Biochemist: The target is a KOW domain-containing protein: MKNMAIANLKDGDDCKVIGGTHAGKCGKVRDINTSKTGHITITVVQENGDRFKTLGKNVVVIPQENP

The starting nanobody is: QVQLVESGGGLVQPGGSLRLSCAASGFSMATDTNYILGWFRQAPGQGLEAVAAILLDDGSIYYADSVKGRFTISRDNSKNTLYLQMNSLRAEDTAVYYCAAIDRASLNPLNFFYYWGQGTLVTVSS

Folding the sequences together gives this model.
């Protein structure tokens, strides 16, 4: 049964933003860090080169497995 | 062990409606707020697309632009079941739809555990 996949939030992963002020945007994960308050943060680099910071909890990693 | 079972797919005419269901076990939608619950779809020859999601920690909801105003994600905590109401269906909505649960409360905060159902086929004949 293929009911489970494990994905790490890694530099270079494709992600989709599903929460926060940038919900609906997508891009590559960069600059994974820990904020001064202890939260995981990332920079999302969009295909057009635009960048923004968001919390790791606001994104989902797009699985790269293809049949 | 988390398990997700989708149902409700089928053949429908353009403009029609379907409701997908996803029965979950192995966690509680009411209390395990570390989860994101969502619907993803994959059309033939296409990559996987996030359609709609609920972030259980604050209740916020995401919809893809292509489905906003037509699809509604919801859940029934007493039945531990996630739903996708699909209205005004179009040919481009044809895809296999997957229910997903994403566990973000791992011992390593950089690890995400994705649980997927087997998928349910939605065909919208043009």

Structural biologist: All structures and binding changes here are computed from predicted interfaces, not measured.

Biochemist: What does R104S/F112W/Y115V do in the binder's CDR3?

Structural biologist: It scores below the starting design, which remains the current lead. It removes a charge, enlarges one ring and drops another, but neither design can be placed reliably on the target, so contacts offer no explanation.

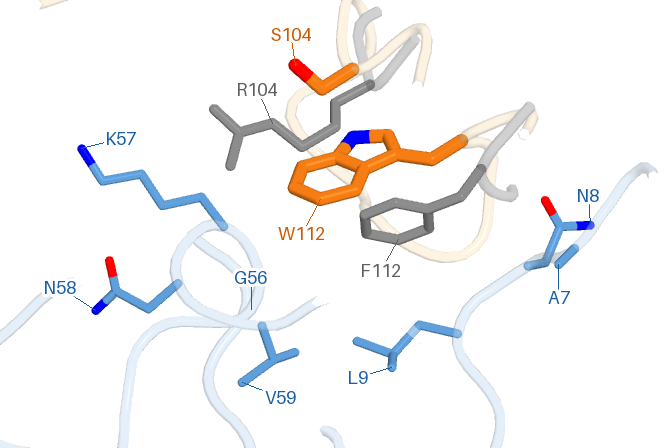
Binder mutations F112W and R104S near target A7–L9 and G56–V59, with old side chains gray, new ones orange and target residues blue. The close-ups each come from a single predicted structure, whose polar contacts are dashed; the discussion ignores those that don't recur across predictions.

Biochemist: And N111S/F113V, in the same loop?

Structural biologist: The modelled interface improves, making this the current lead. A credible binding position emerges, with binder S111 hydrogen-bonding to target N8 and binder V113 against target M4. Smaller side chains may help the loop settle, though neither mutation can be credited alone.

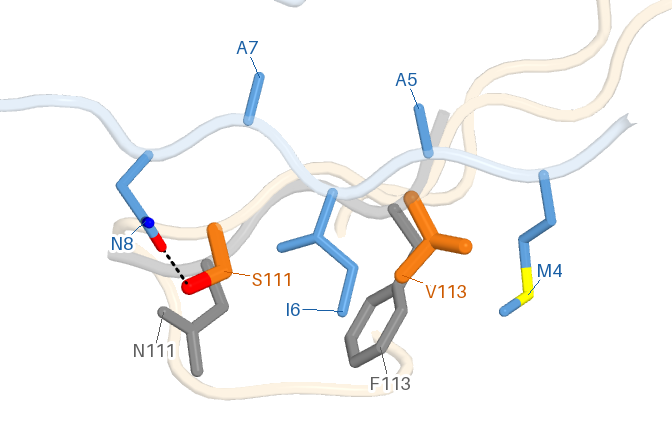
Binder F113V and N111S beside target M4–N8.

Biochemist: How does L55H in CDR2 fare?

Structural biologist: It scores about level with the current lead, so leucine stays. Histidine still rests on target I18 and adds a hydrogen bond to its backbone. Losses elsewhere may offset that: binder Y62 trades its contacts with target K16 for packing on A23, and binder Y114 stops packing against target A5.

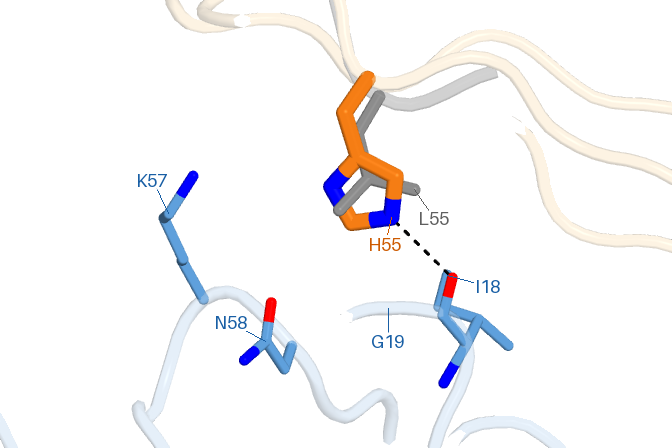
Binder L55H with target I18, G19, K57 and N58.

Biochemist: What about Y62L/L110R/V113Y?

Structural biologist: This mutant is expected to be a weaker binder, and its placement becomes uncertain. In the current lead, binder Y62 contacts target K16 and I18, binder L110 lies against target L9 and I40, and binder V113 meets target M4. Arginine probably suits the greasy patch at L9 and I40 poorly, but any of the three could contribute.

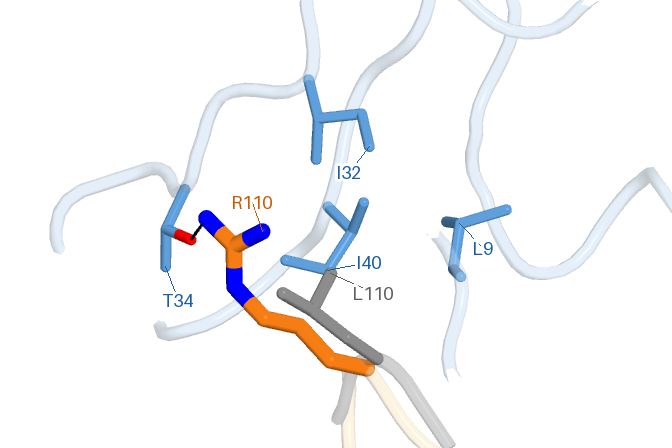
Binder L110R with target L9, I32, T34 and I40.

Biochemist: What happens with R104M alone?

Structural biologist: The modelled interface deteriorates. Binder R104 lies along target K57 and hydrogen-bonds to its backbone, a bond methionine's side chain cannot donate. With no dependable structure for the mutant, though, that doesn't establish a need for arginine.

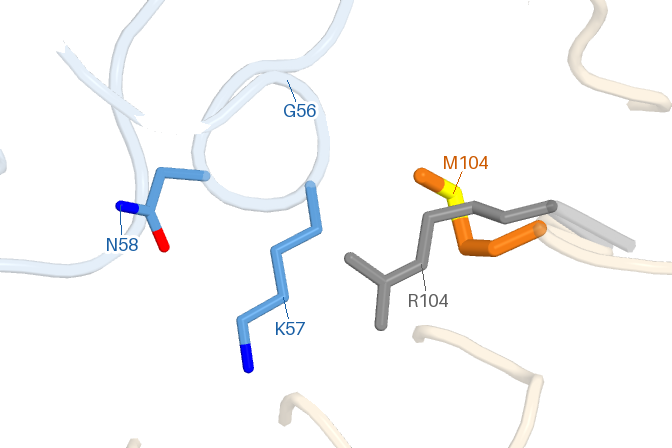
Binder R104M beside target G56, K57 and N58.

Biochemist: And P109L in CDR3?

Structural biologist: It scores far above the current lead and replaces it. Proline touches target I40, whereas leucine finds no lasting partner. Instead, binder L107 gains packing against target I40 and G56. Removing proline's backbone constraint plausibly lets the loop seat better, even though binder R104 now approaches the like charge of target K57.

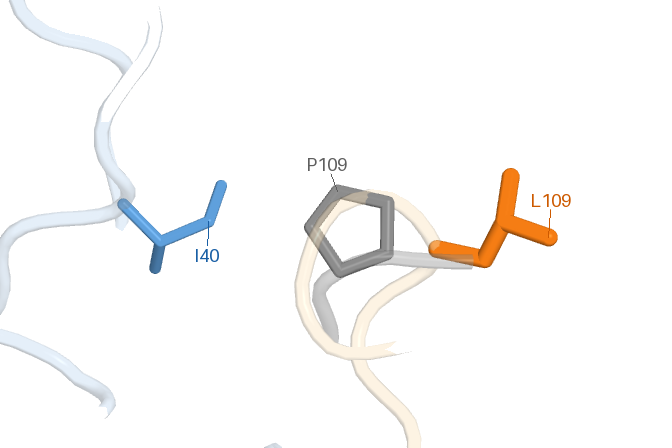
Binder P109L near target I40.

Biochemist: What comes of L107W/Y115S?

Structural biologist: The modelled interface deteriorates sharply. Binder L107 fits against target I40, G56 and K57, but tryptophan holds no steady contact, perhaps because it is too bulky. At binder 115, serine only grazes target N3 and M4, where tyrosine packs against M4.

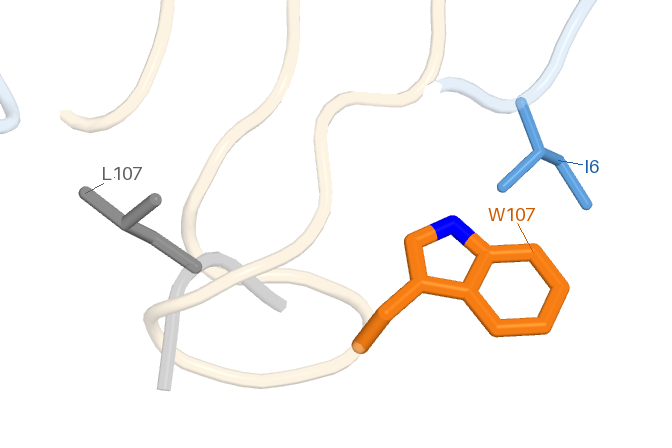
Binder L107W with target I6, the old binder overlaid on the new pose.

Biochemist: How about I36M/R104Y/S111N?

Structural biologist: It scores below the current lead. In CDR1, binder M36 keeps the contact with target I18. Binder Y104 stays against target K57 but hydrogen-bonds to the backbone of V59 instead, while binder N111 retains the bond to target N8 and adds packing on I6. These contacts don't explain the decline.

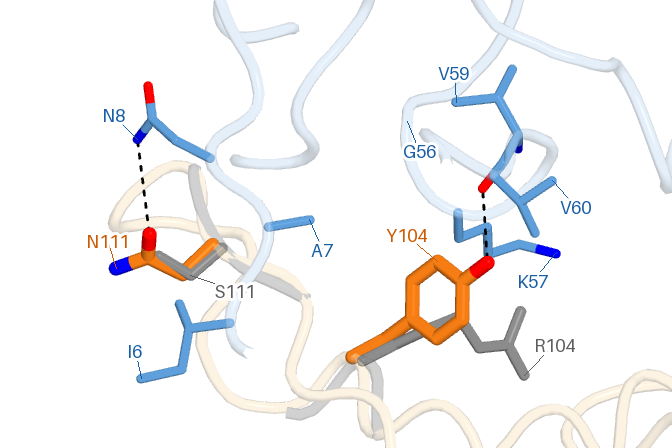
Binder R104Y and S111N with target I6–N8, G56, K57, V59 and V60.

Biochemist: What does S111I/Y114L do?

Structural biologist: It is expected to be a much weaker binder, with no reliable docking position. Isoleucine lacks the hydroxyl that binder S111 can offer target N8. Binder Y114 pairs with the backbone of target A5, packs against A5, A7 and P63, and hydrogen-bonds to the backbone of V61. Leucine probably cannot span all of that.

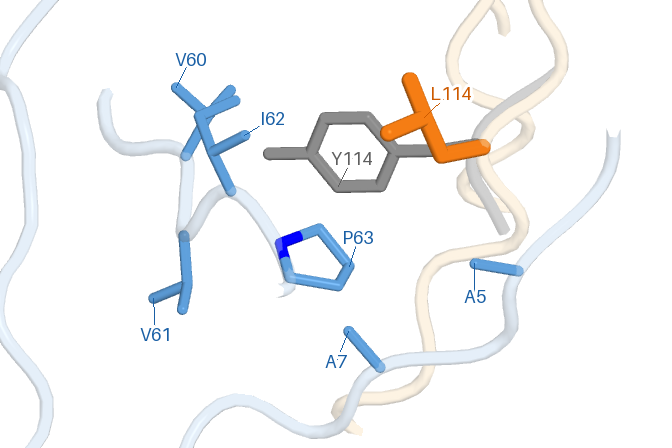
Binder Y114L with target A5, A7 and V60–P63.

Biochemist: And L55F/N108E/Y115S?

Structural biologist: That scores far below the current lead, and its position on the target is unresolved. Beforehand, binder L55 and Y115 rest on target I18 and M4 respectively, while binder N108 just brushes target I40. Y115S again accompanies a large loss, but again in company.

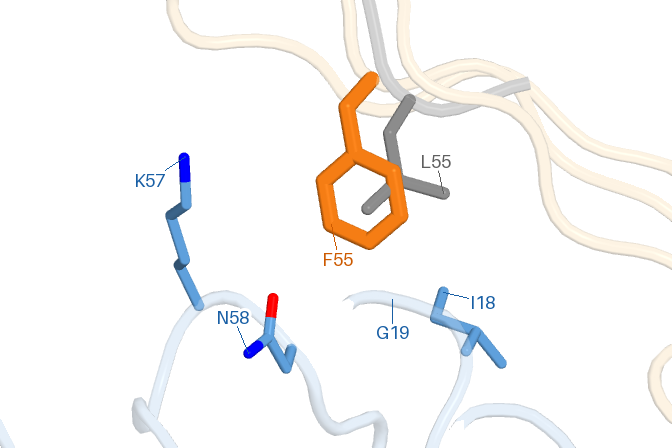
Binder L55F near target I18, G19, K57 and N58.

Biochemist: What about M29I in CDR1?

Structural biologist: The modelled interface is essentially unchanged, and methionine stays. Neither side chain makes persistent contact with the target, which probably explains the indifference.

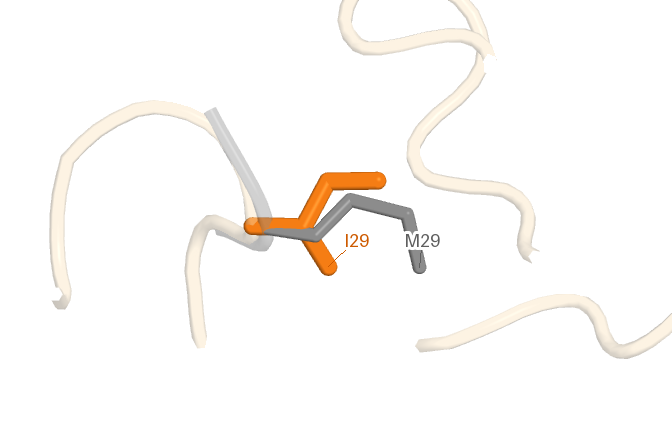
Binder M29I, with no target residue near enough to draw.

Biochemist: How does L107Q fare?

Structural biologist: It is expected to bind much more weakly. Glutamine only skims target G38 and I40, giving up leucine's packing against I40, G56 and K57. As a single mutation, it is good evidence that this spot favors a hydrophobic side chain.

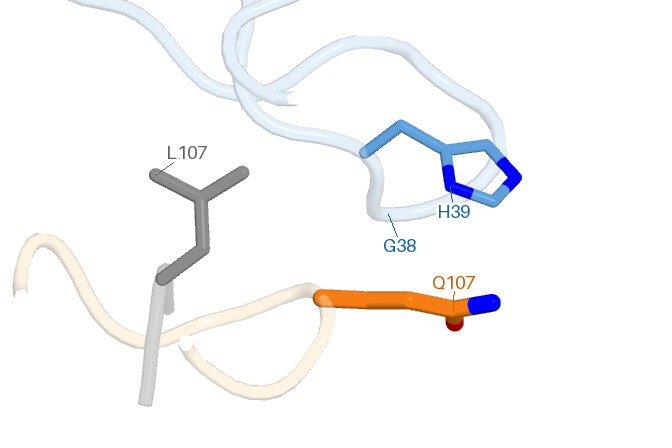
Binder L107Q near target G38 and H39, the old binder overlaid on the new pose.

Biochemist: What follows from D58E/Y114M?

Structural biologist: The modelled interface deteriorates greatly. In CDR2, binder E58 forms a salt bridge with target K57, which aspartate hardly reaches. Binder M114 keeps the backbone pairing with target A5 and contact with P63, but loses packing on A5 and A7 and the bond to V61. Losing tyrosine likely outweighs the new charge pair.

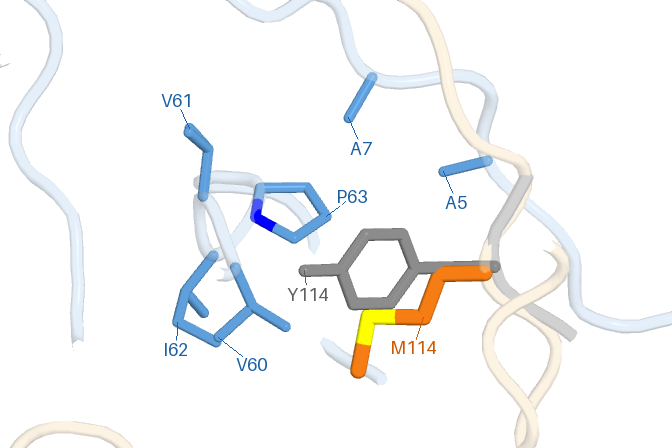
Binder Y114M with target A5, A7 and V60–P63.

Biochemist: And I36Y/Y62W/L107G?

Structural biologist: This mutant scores far below the current lead and has no trustworthy placement. Binder I36 and Y62 both touch target I18, so larger side chains might crowd it. Glycine also removes the binder side chain that reaches target I40, G56 and K57. The effects can't be separated.

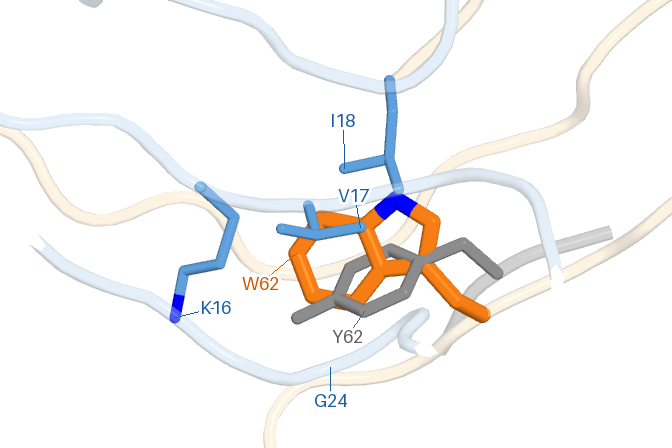
Binder Y62W beside target K16, V17, I18 and G24.

Biochemist: What does V113L/Y114L give?

Structural biologist: A much weaker binder is expected, with no well-defined complex. The binder side chain facing target M4 grows modestly, while position 114 again loses its ring and hydroxyl. I suspect the latter, given the other substitutions there, though none isolates it.

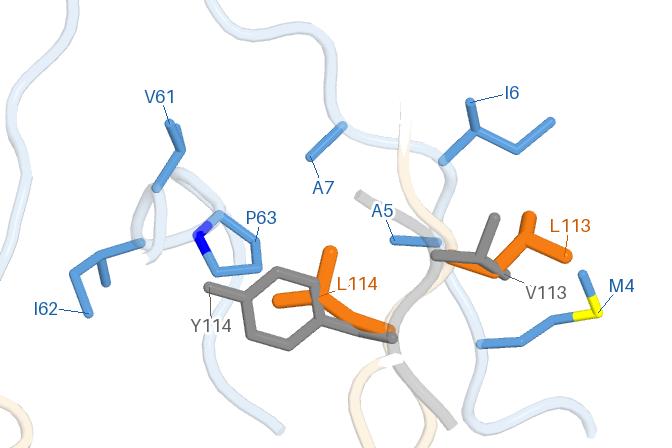
Binder Y114L and V113L with target M4–A7 and V61–P63.

Biochemist: How about S106R/F112R/V113F?

Structural biologist: The modelled interface deteriorates markedly. Binder 106 has no stable partner either way. Binder R112 keeps the backbone pairing with target A7 and adds a bond to the backbone of G56, while binder 113 shifts from target M4 to I6. Binder L107 loses its packing on target I40 and G56, which may be the main cost.

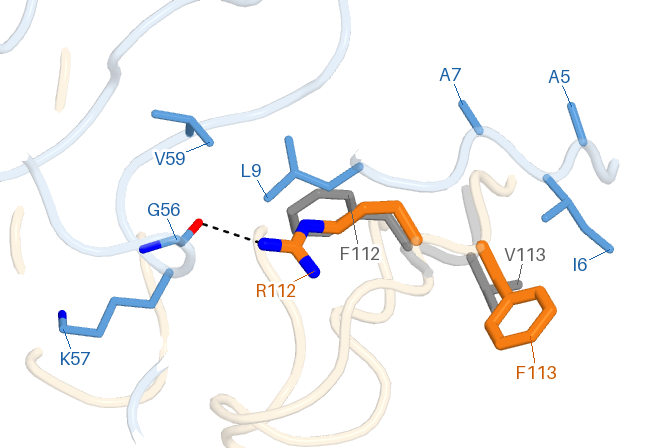
Binder F112R and V113F with target A5–A7, L9, G56, K57 and V59.

Biochemist: And R104L/S111D/F112Y?

Structural biologist: It is expected to be a stronger binder and becomes the current lead. Binder L104 still lies against target K57, losing a hydrogen bond but also the close like charge. Binder D111 keeps the bond to target N8 and adds packing on I6, and the backbone of binder L110 now bonds to N8 too. Binder Y112 retains its backbone pairing, packs against target A7, L9 and G56, and hydrogen-bonds to G56's backbone. Less repulsion and fuller packing may both help, but the credit belongs to the set.

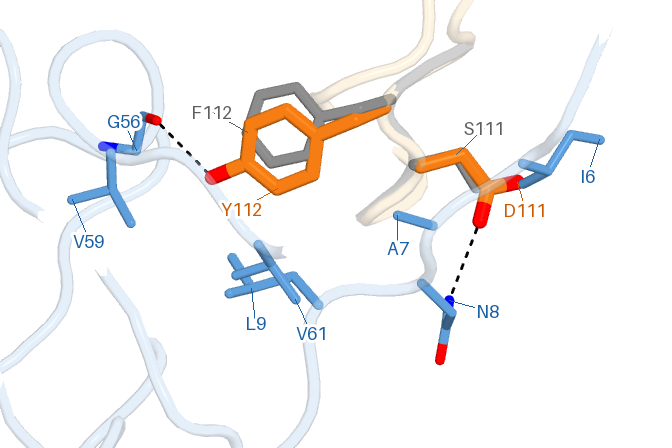
Binder F112Y and S111D with target I6–L9, G56, V59 and V61.

Biochemist: What happens with L55V/L110R/Y114V?

Structural biologist: It scores far below the current lead and cannot be positioned with confidence. The valines shorten binder side chains that meet target I18, A7 and P63. Arginine puts a charge where binder L110 nestles among target L9, I32 and I40. Lost hydrophobic packing is a likely cause.

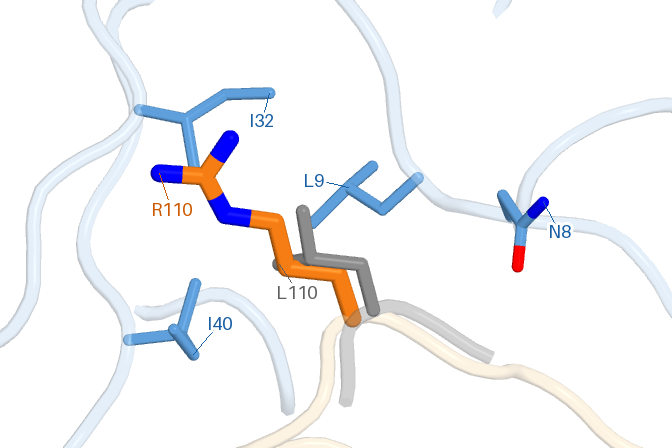
Binder L110R with target N8, L9, I32 and I40.

Biochemist: And L107D/L109P/Y112R?

Structural biologist: The modelled interface deteriorates steeply. Binder D107 loses leucine's hold on target I40, G56 and K57, and the restored proline scarcely reaches I40. Binder R112 keeps most of tyrosine's contacts and adds a bond to target V59's backbone, but hydrogen bonds to target N8 and from binder V2 to target N3 disappear. The loss at 107 probably matters, as with L107Q.

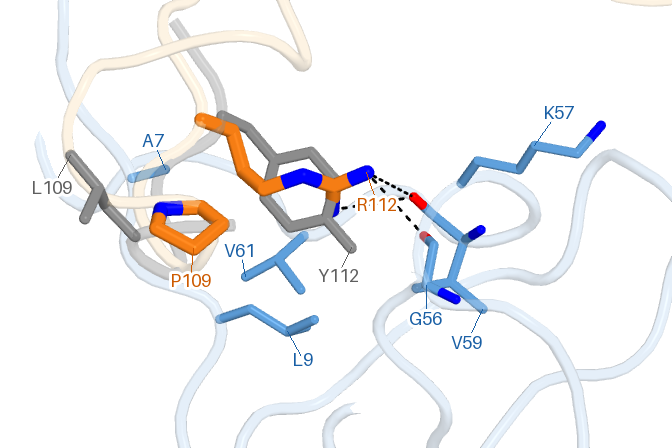
Binder Y112R and L109P with target A7, L9, G56, K57, V59 and V61.

Biochemist: Which design comes out best overall?

Structural biologist: The one carrying R104L/P109L/S111D/F112Y/F113V, where S111 itself comes from N111S. It scores far above the start and has a confidently predicted interface: QVQLVESGGGLVQPGGSLRLSCAASGFSMATDTNYILGWFRQAPGQGLEAVAAILLDDGSIYYADSVKGRFTISRDNSKNTLYLQMNSLRAEDTAVYYCAAIDLASLNLLDYVYYWGQGTLVTVSS

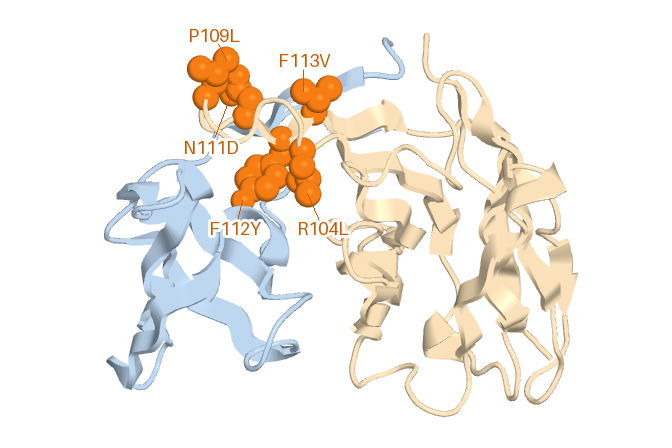
The whole final complex, target pale blue and binder pale orange, with side chains that differ from the start as orange spheres.

Biochemist: So what does this target want from a binder?

Structural biologist: The predictions favor backbone pairing, with binder L110, Y112, Y114 and framework W116 running along target L9, A7, A5 and N3 respectively. They favor leucines at binder 107 and 110 for the hydrophobic surface around target I40, and tyrosines at 112 and 114 that both pack and hydrogen-bond. Leucine is preferred to proline at binder 109, apparently for loop shape.

Around that core, the best model has a small polar residue at binder 111 for target N8, and binder V113 and Y115 against target M4. Binder I36, L55 and Y62 cover target I18, while binder L104 packs against target K57 and binder D57 and D58 pair with its charge.

The predictions disfavor polar or very bulky residues at binder 107, arginine at 110 or 112, larger residues at 113, and losing tyrosine at 114 or 115. Of these preferences, only leucine over glutamine at 107 and over proline at 109 rest on single mutations, so the others are less certain.